# Design review: a minibinder for a SiaC family protein

The target is a SiaC family regulatory phosphoprotein domain-containing protein from Gammaproteobacteria.

Target sequence: MKFEKTQRTPLVELSPESCLIKGECYPENIAEWSGPVLESLKQTMVEADSEFKVDIELYYFNSSSAKFLFDFFEFLEGSSEEGKKIRINWRYRAEDDTMQEAGEDFQEDITACEFNLVIVEYPSEEQG

Starting binder: QNPTEEEEKELFRKAIRIGYSELKRWRRENGGNGDRRELRRKLRERLEELREEFPFLSEEAIDRFIEDLLQ

Modelled complex:
């Protein structure tokens, strides 16, 4: 399942083995965008075997989009508590202190899943 | 008062952490179905404490943040 990147929403790619979230997240209606995304994640997790990898690479999110992240992580923690091995990679650009520190905060607060902080490096132009 | 970009980013990060911590605790204690008045009160209490570090944090901004989290 794929949710294409837009100006205000990230790329989301889902498979029985993994989830990728990449881009920026500040839609005008977070519930409208995130509802289908969370539903697809739930359906995909039913198909997942014992392991599931999550890569999150956000360059910006606003306060309303934080609600999505909270629901997303709570679902992953719940899935882990039910027996899935969930590995979360919070990916951030080396110069992005804000995302690094947000990831550090989530890492401290998320205890039921493996939560890794991963530095990524790109050429001088943004990956689309 | 005009905050620096760094001060705004730090405030945002701390507010997000408070929001996640309190919402997670409240859902665990209430099964996600309960009176949200206590959750709102705790969120407001902790966010108001941030005003000591971030005097530019307005009551309106706190209200918007809580509303965004509790949609």

All structures here are computed, and every change in binding is a model's prediction rather than a measurement.

## The acidic patches and the aromatic surface

The first variant changes the binder's arginine 17 to tyrosine. In helix 1, Arg17 forms salt bridges with the target's Asp105, Glu108 and Asp109. Predicted affinity falls, and the starting design remains the running best. The model cannot place this variant reliably; a bulky neutral ring may suit the acidic patch poorly.

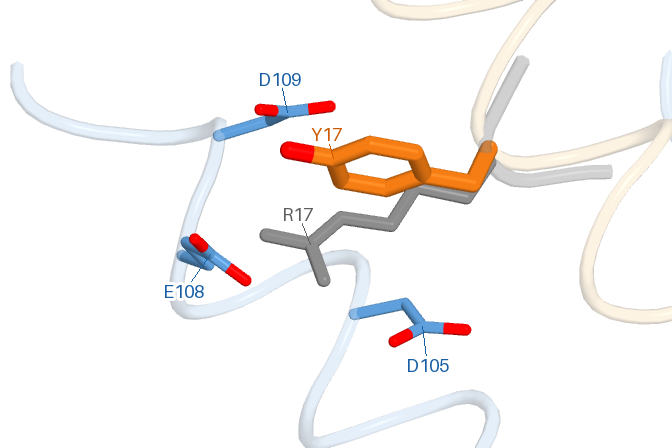
Arginine 17 to tyrosine beside Asp105, Glu108 and Asp109, with the old side chain gray, the new one orange and target residues blue. Only one of the repeated predictions is pictured each time, with dashes for its possible hydrogen bonds; the text follows the consensus of the predictions, so the two can differ.

Next come arginine 27 to glutamate and glutamine 71 to phenylalanine. Arg27 pairs with the target's Asp71 and Glu74, while the binder's terminal Gln71 grazes target Ile30 and Lys67. The result is a much poorer predicted binder. Its binding position is uncertain, and repulsion between acids is plausible, though either replacement could be responsible.

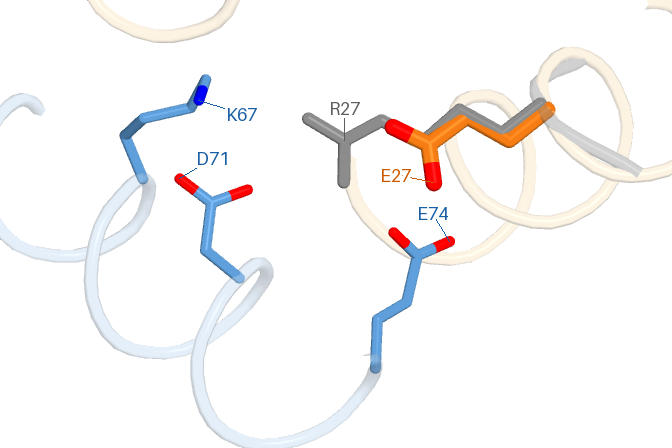
Arginine 27 to glutamate, overlaid on the earlier pose, near target Lys67, Asp71 and Glu74.

Changing arginine 17 to glutamate reverses the charge facing the target's Asp105, Glu108 and Asp109. This is predicted to be tolerated, without displacing the running best. Glu17 makes no lasting target contact, so the arginine's salt bridges apparently bring little net benefit.

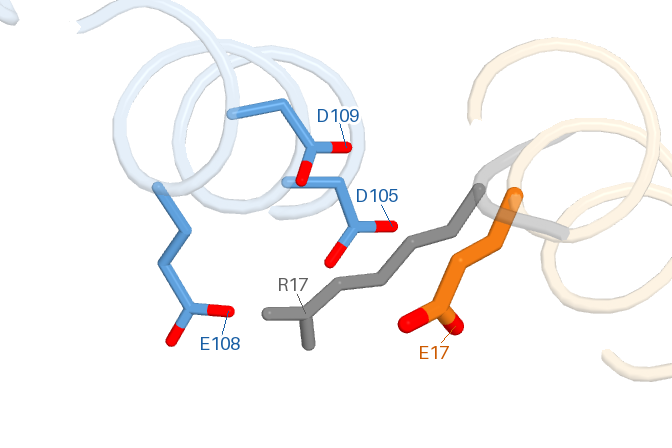
Arginine 17 to glutamate near target Asp105, Glu108 and Asp109.

Arginine 27 to glutamate returns, now with leucine 69 to glutamine. Arg27 bridges to target Asp71 and Glu74, and Leu69, in helix 3, rests against target Phe70. Predicted affinity falls sharply. No dependable binding arrangement emerges. Glu27 is common to both paired variants, which makes it suspect, but a polar residue at 69 could also hurt.

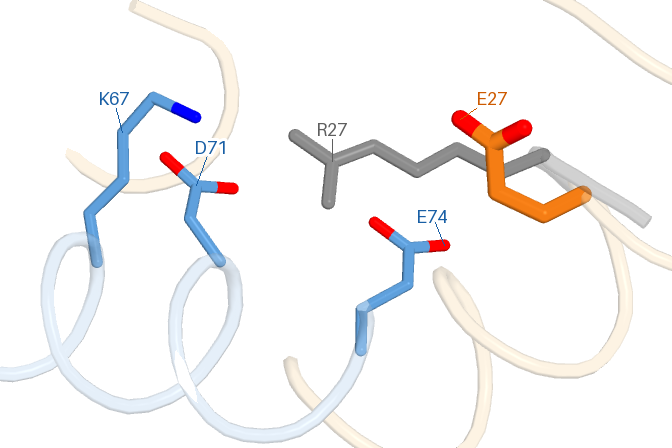
Arginine 27 to glutamate near target Lys67, Asp71 and Glu74.

Another variant combines tyrosine 20 to threonine with phenylalanine 65 to alanine. Tyr20 lies against the target's Phe70, Phe106, Asp109 and Ile110 and hydrogen-bonds to its Glu77; Phe65 touches target Ser63. The pair is predicted to be severely damaging. The model finds no convincing placement, probably because so much aromatic surface is gone, though the two effects cannot be separated.

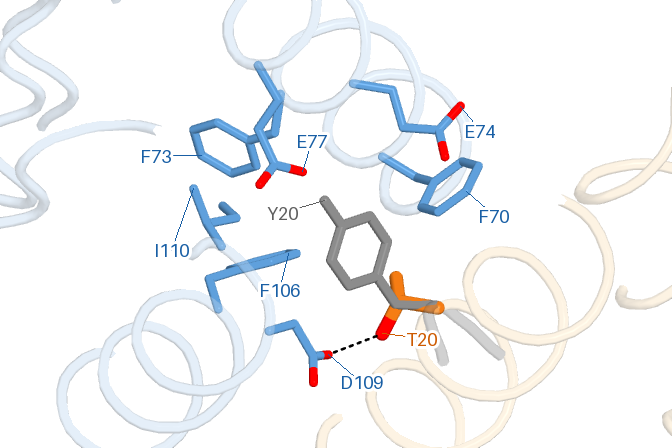
Tyrosine 20 to threonine near target Phe70, Phe73, Glu77, Phe106 and Ile110.

## The contacts along helix 1

Arginine 17 to lysine alters the residue bridging target Asp105, Glu108 and Asp109 while keeping its charge. Predicted affinity rises greatly, and this becomes the running best. Lys17 retains the bridges to Glu108 and Asp109 and hydrogen-bonds to the backbone of Asp105. The binder's Ile16 also reaches target Phe106, and its Ser21 hydrogen-bonds to Asp109. The slimmer side chain may let the helix settle more closely.

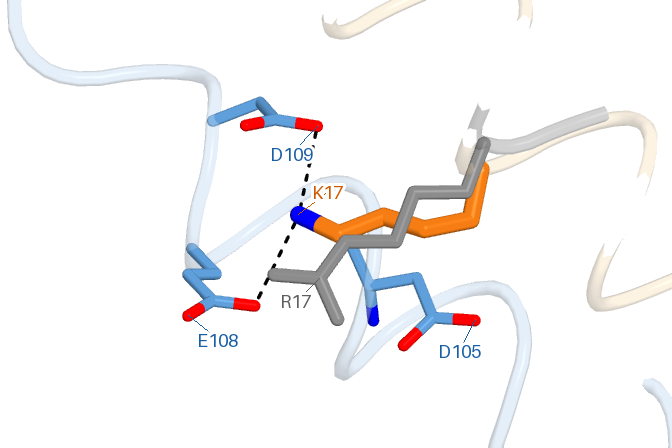
Arginine 17 to lysine beside target Asp105, Glu108 and Asp109.

Lysine 24 to arginine replaces a residue that pairs with target Glu77 and hydrogen-bonds to the backbone of target Asp109. Predicted affinity holds steady, so Lys24 stays. Arg24 keeps both interactions and adds a hydrogen bond to target Thr111, suggesting that either base serves here.

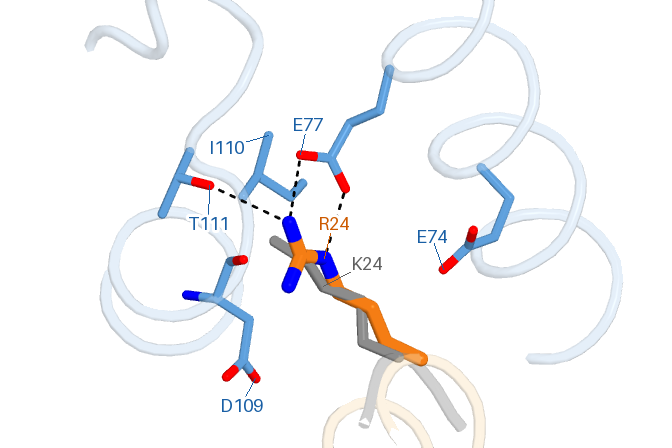
Lysine 24 to arginine near target Glu77, Asp109 and Thr111.

Arginine 13 to serine shortens a side chain that bridges to the target's Glu101 and Asp105 and touches its Ala102. This is a far poorer predicted binder. Ser13 hydrogen-bonds to Glu101, but the salt bridges vanish and the binder's Phe12, Ile16 and Tyr20 each lose some packing. Arg13 probably anchors this end of the helix.

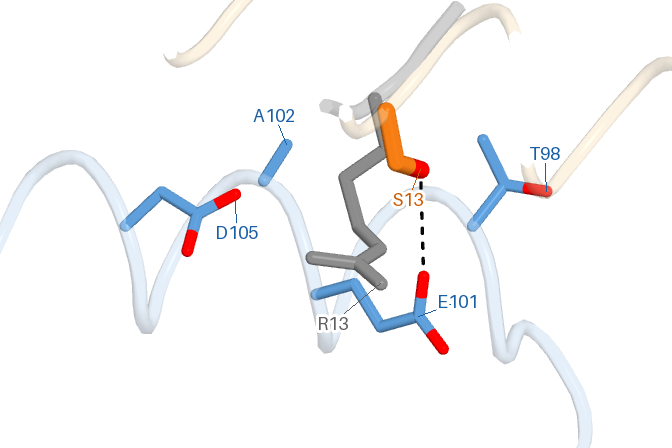
Arginine 13 to serine near target Thr98, Glu101, Ala102 and Asp105.

Serine 21 to tyrosine is tried with leucine 69 to tyrosine. Ser21 hydrogen-bonds to target Asp109, and Leu69 contacts target Phe70. Together they are predicted to be very damaging. Tyr21 finds no steady partner, and Tyr69 leaves Phe70 for the target's Ser63, Ala66 and Lys67. The binder's Ile16 loses target Phe70 and Phe106, so one or both rings may shift the binder.

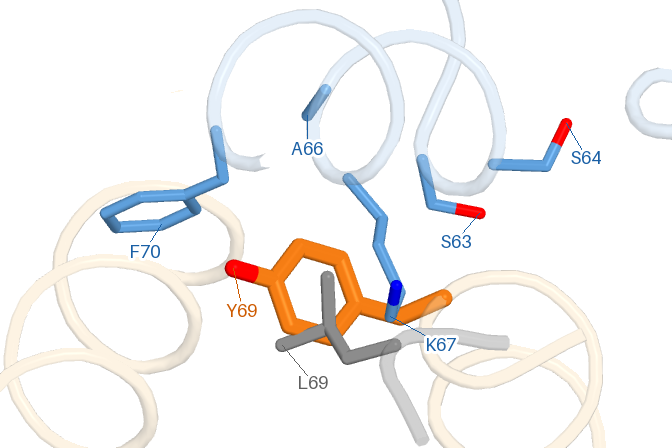
Leucine 69 to tyrosine near target Ser63, Ala66, Lys67 and Phe70.

Isoleucine 16 to valine trims a residue touching the target's Phe61, Phe70 and Phe106. The variant is a better predicted binder and becomes the running best, retaining Lys17. Val16 sits against target Ala66 and Phe70. The contacts alone do not explain the gain, although a smaller side chain may fit more easily.

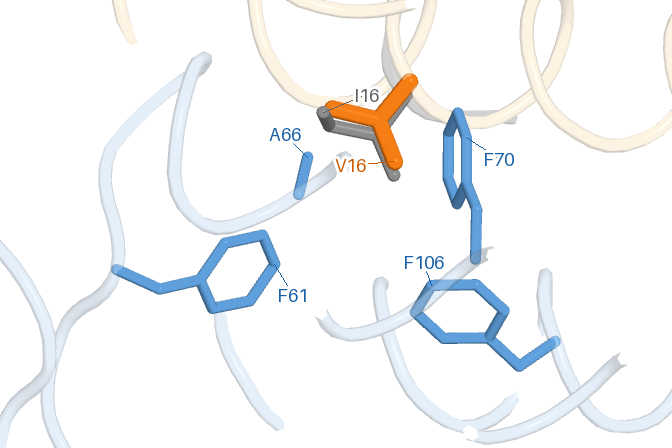
Isoleucine 16 to valine among target Phe61, Ala66, Phe70 and Phe106.

Lysine 17 to arginine restores the original residue where lysine pairs with target Glu108 and Asp109. Predicted affinity falls steeply. Arg17 regains its bridge to target Asp105, but the binder's Ser21 loses its hydrogen bond to Asp109. Again, fit seems to matter more than additional salt bridges.

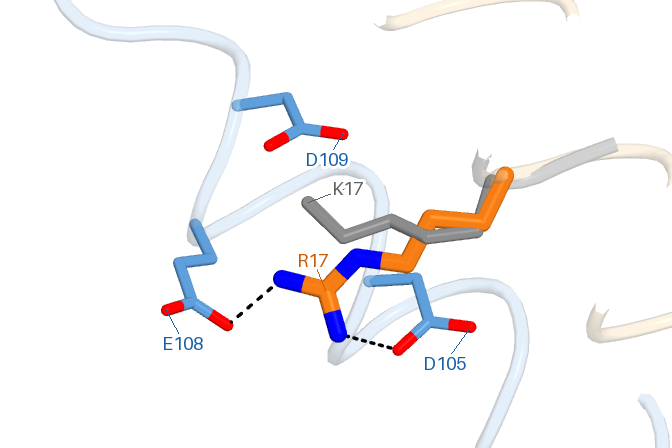
Lysine 17 to arginine beside target Asp105, Glu108 and Asp109.

Tyrosine 20 to leucine replaces the ring that spans the target's Phe70, Phe73, Phe106, Asp109 and Ile110 and hydrogen-bonds to its Glu77. A much poorer predicted binder results. Leu20 reaches only Phe70, and the binder's Val16, Lys17 and Ser21 also lose contacts. This site appears to need a broad ring as well as hydrophobicity.

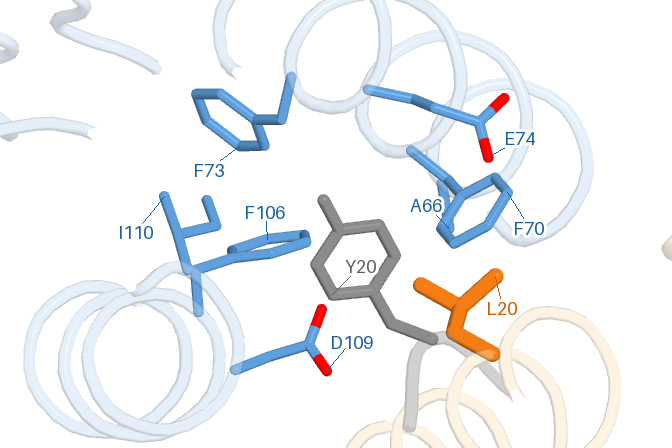
Tyrosine 20 to leucine near target Phe70, Phe73, Phe106 and Ile110.

Serine 21 to arginine puts a charge on the residue hydrogen-bonded to target Asp109. The replacement is predicted to be tolerated, and the running best stands. Arg21 bridges to target Glu108 and Asp109, while the binder's Lys17 trades Asp109 for Asp105. The two bases may simply share the same acids.

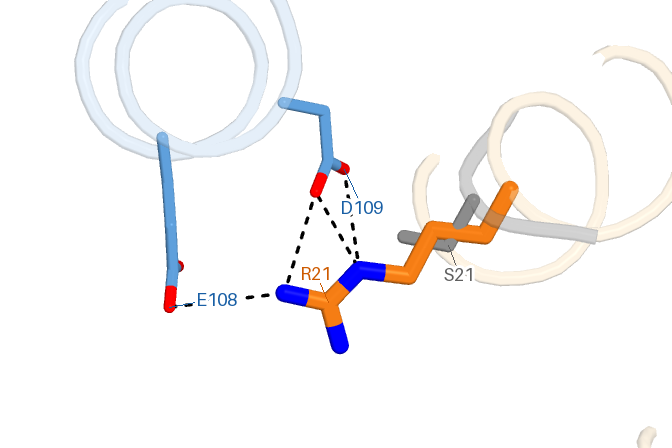
Serine 21 to arginine beside target Glu108 and Asp109.

Arginine 13 to glutamine comes with leucine 70 to phenylalanine. Arg13 pairs with target Glu101 and Asp105, while the binder's Leu70 only brushes target Lys67. Predicted affinity falls a long way. Gln13 touches just target Thr98, and the new phenylalanine has no consistent target contact. Given the serine result, the lost charge is the likelier cause, though it is not isolated.

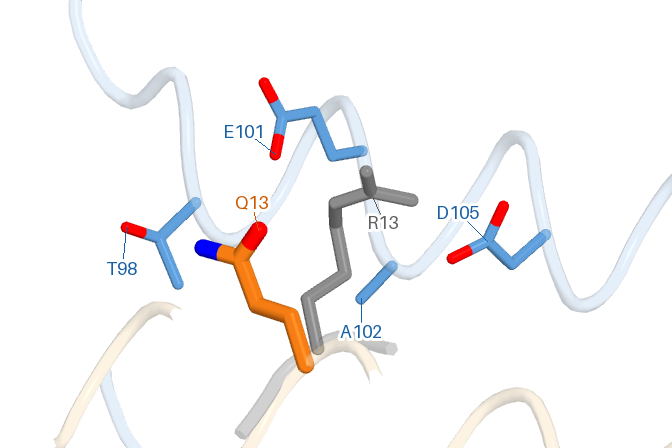
Arginine 13 to glutamine near target Thr98, Glu101, Ala102 and Asp105.

## Around the target's Phe70

Tyrosine 20 to phenylalanine is combined with leucine 69 to isoleucine. Tyr20 covers the target's aromatic surface and hydrogen-bonds to its Glu77, and Leu69 meets target Phe70. The pair is predicted to be advantageous and joins the running best. Phe20 keeps the ring's packing without the hydrogen bond, and Ile69 still meets Phe70. A subtly better nonpolar fit is possible, but neither replacement can be credited alone.

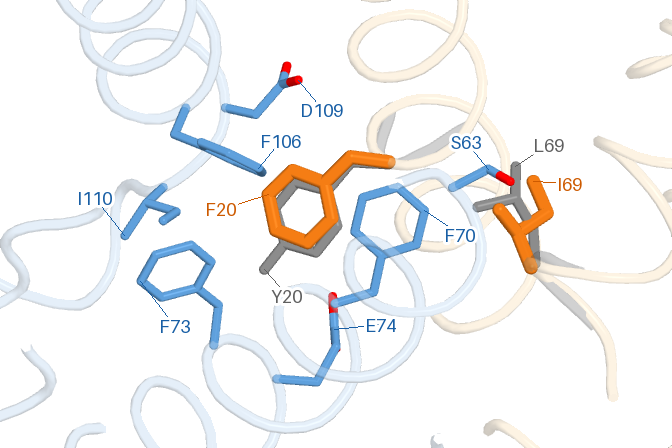
Tyrosine 20 to phenylalanine and leucine 69 to isoleucine near target Ser63, Phe70, Phe73, Phe106 and Ile110.

Phenylalanine 20 to tyrosine is paired with tryptophan 26 to phenylalanine. Phe20 contacts the target's Phe70, Phe73, Phe106, Asp109 and Ile110, while Trp26 has no regular target partner. Predicted affinity is essentially unchanged, and neither replacement is kept. Tyr20 hydrogen-bonds to target Glu74 and Glu77, and Phe26 makes no stable target contact. Unless the replacements offset each other, the hydroxyl matters little.

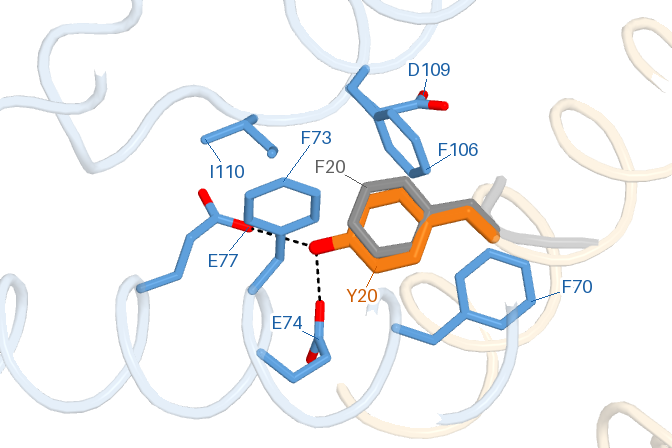
Phenylalanine 20 to tyrosine near target Phe70, Phe73, Glu74, Glu77 and Phe106.

## What the target wants

The overall best carries isoleucine 16 to valine, arginine 17 to lysine, tyrosine 20 to phenylalanine and leucine 69 to isoleucine. It is a far better predicted binder than the start, with a confidently modelled interface.

Final binder: QNPTEEEEKELFRKAVKIGFSELKRWRRENGGNGDRRELRRKLRERLEELREEFPFLSEEAIDRFIEDILQ

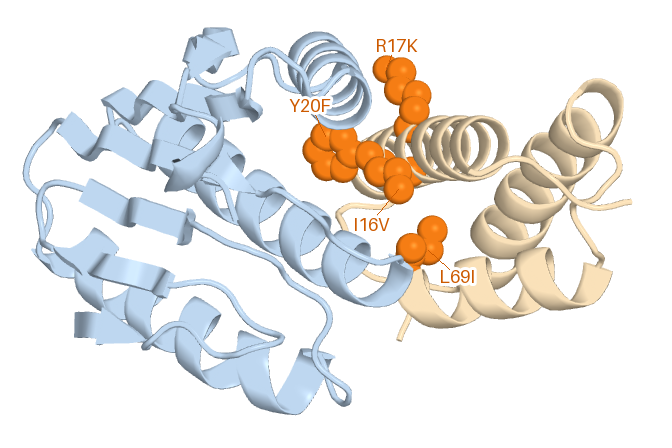
The final complex, with the target pale blue, the binder pale orange and side chains that differ from the start as orange spheres.

The predictions favor a nonpolar center flanked by positive charges. Binder position 20 needs an aromatic ring across the target's Phe70, Phe73, Phe106 and Ile110. Valine at 16 and an aliphatic residue at 69 suit target Phe70, which the binder's untested Leu23 also covers. The binder's Phe12, Phe65 and Asp68 meet the target around Ser63, though their individual contributions are unknown.

At the acidic edges, the predictions favor arginine at binder position 13, lysine specifically at 17, and either base at 24. Position 21 accepts serine or arginine. They argue against serine at 13, tyrosine or arginine at 17, and leucine at 20. Evidence from paired replacements also advises caution with glutamine at 13, glutamate in place of Arg27, tyrosine at 21 or 69, glutamine at 69, and shrinking the rings at 20 and 65. Extra salt bridges or hydrogen bonds alone do not reliably raise predicted affinity.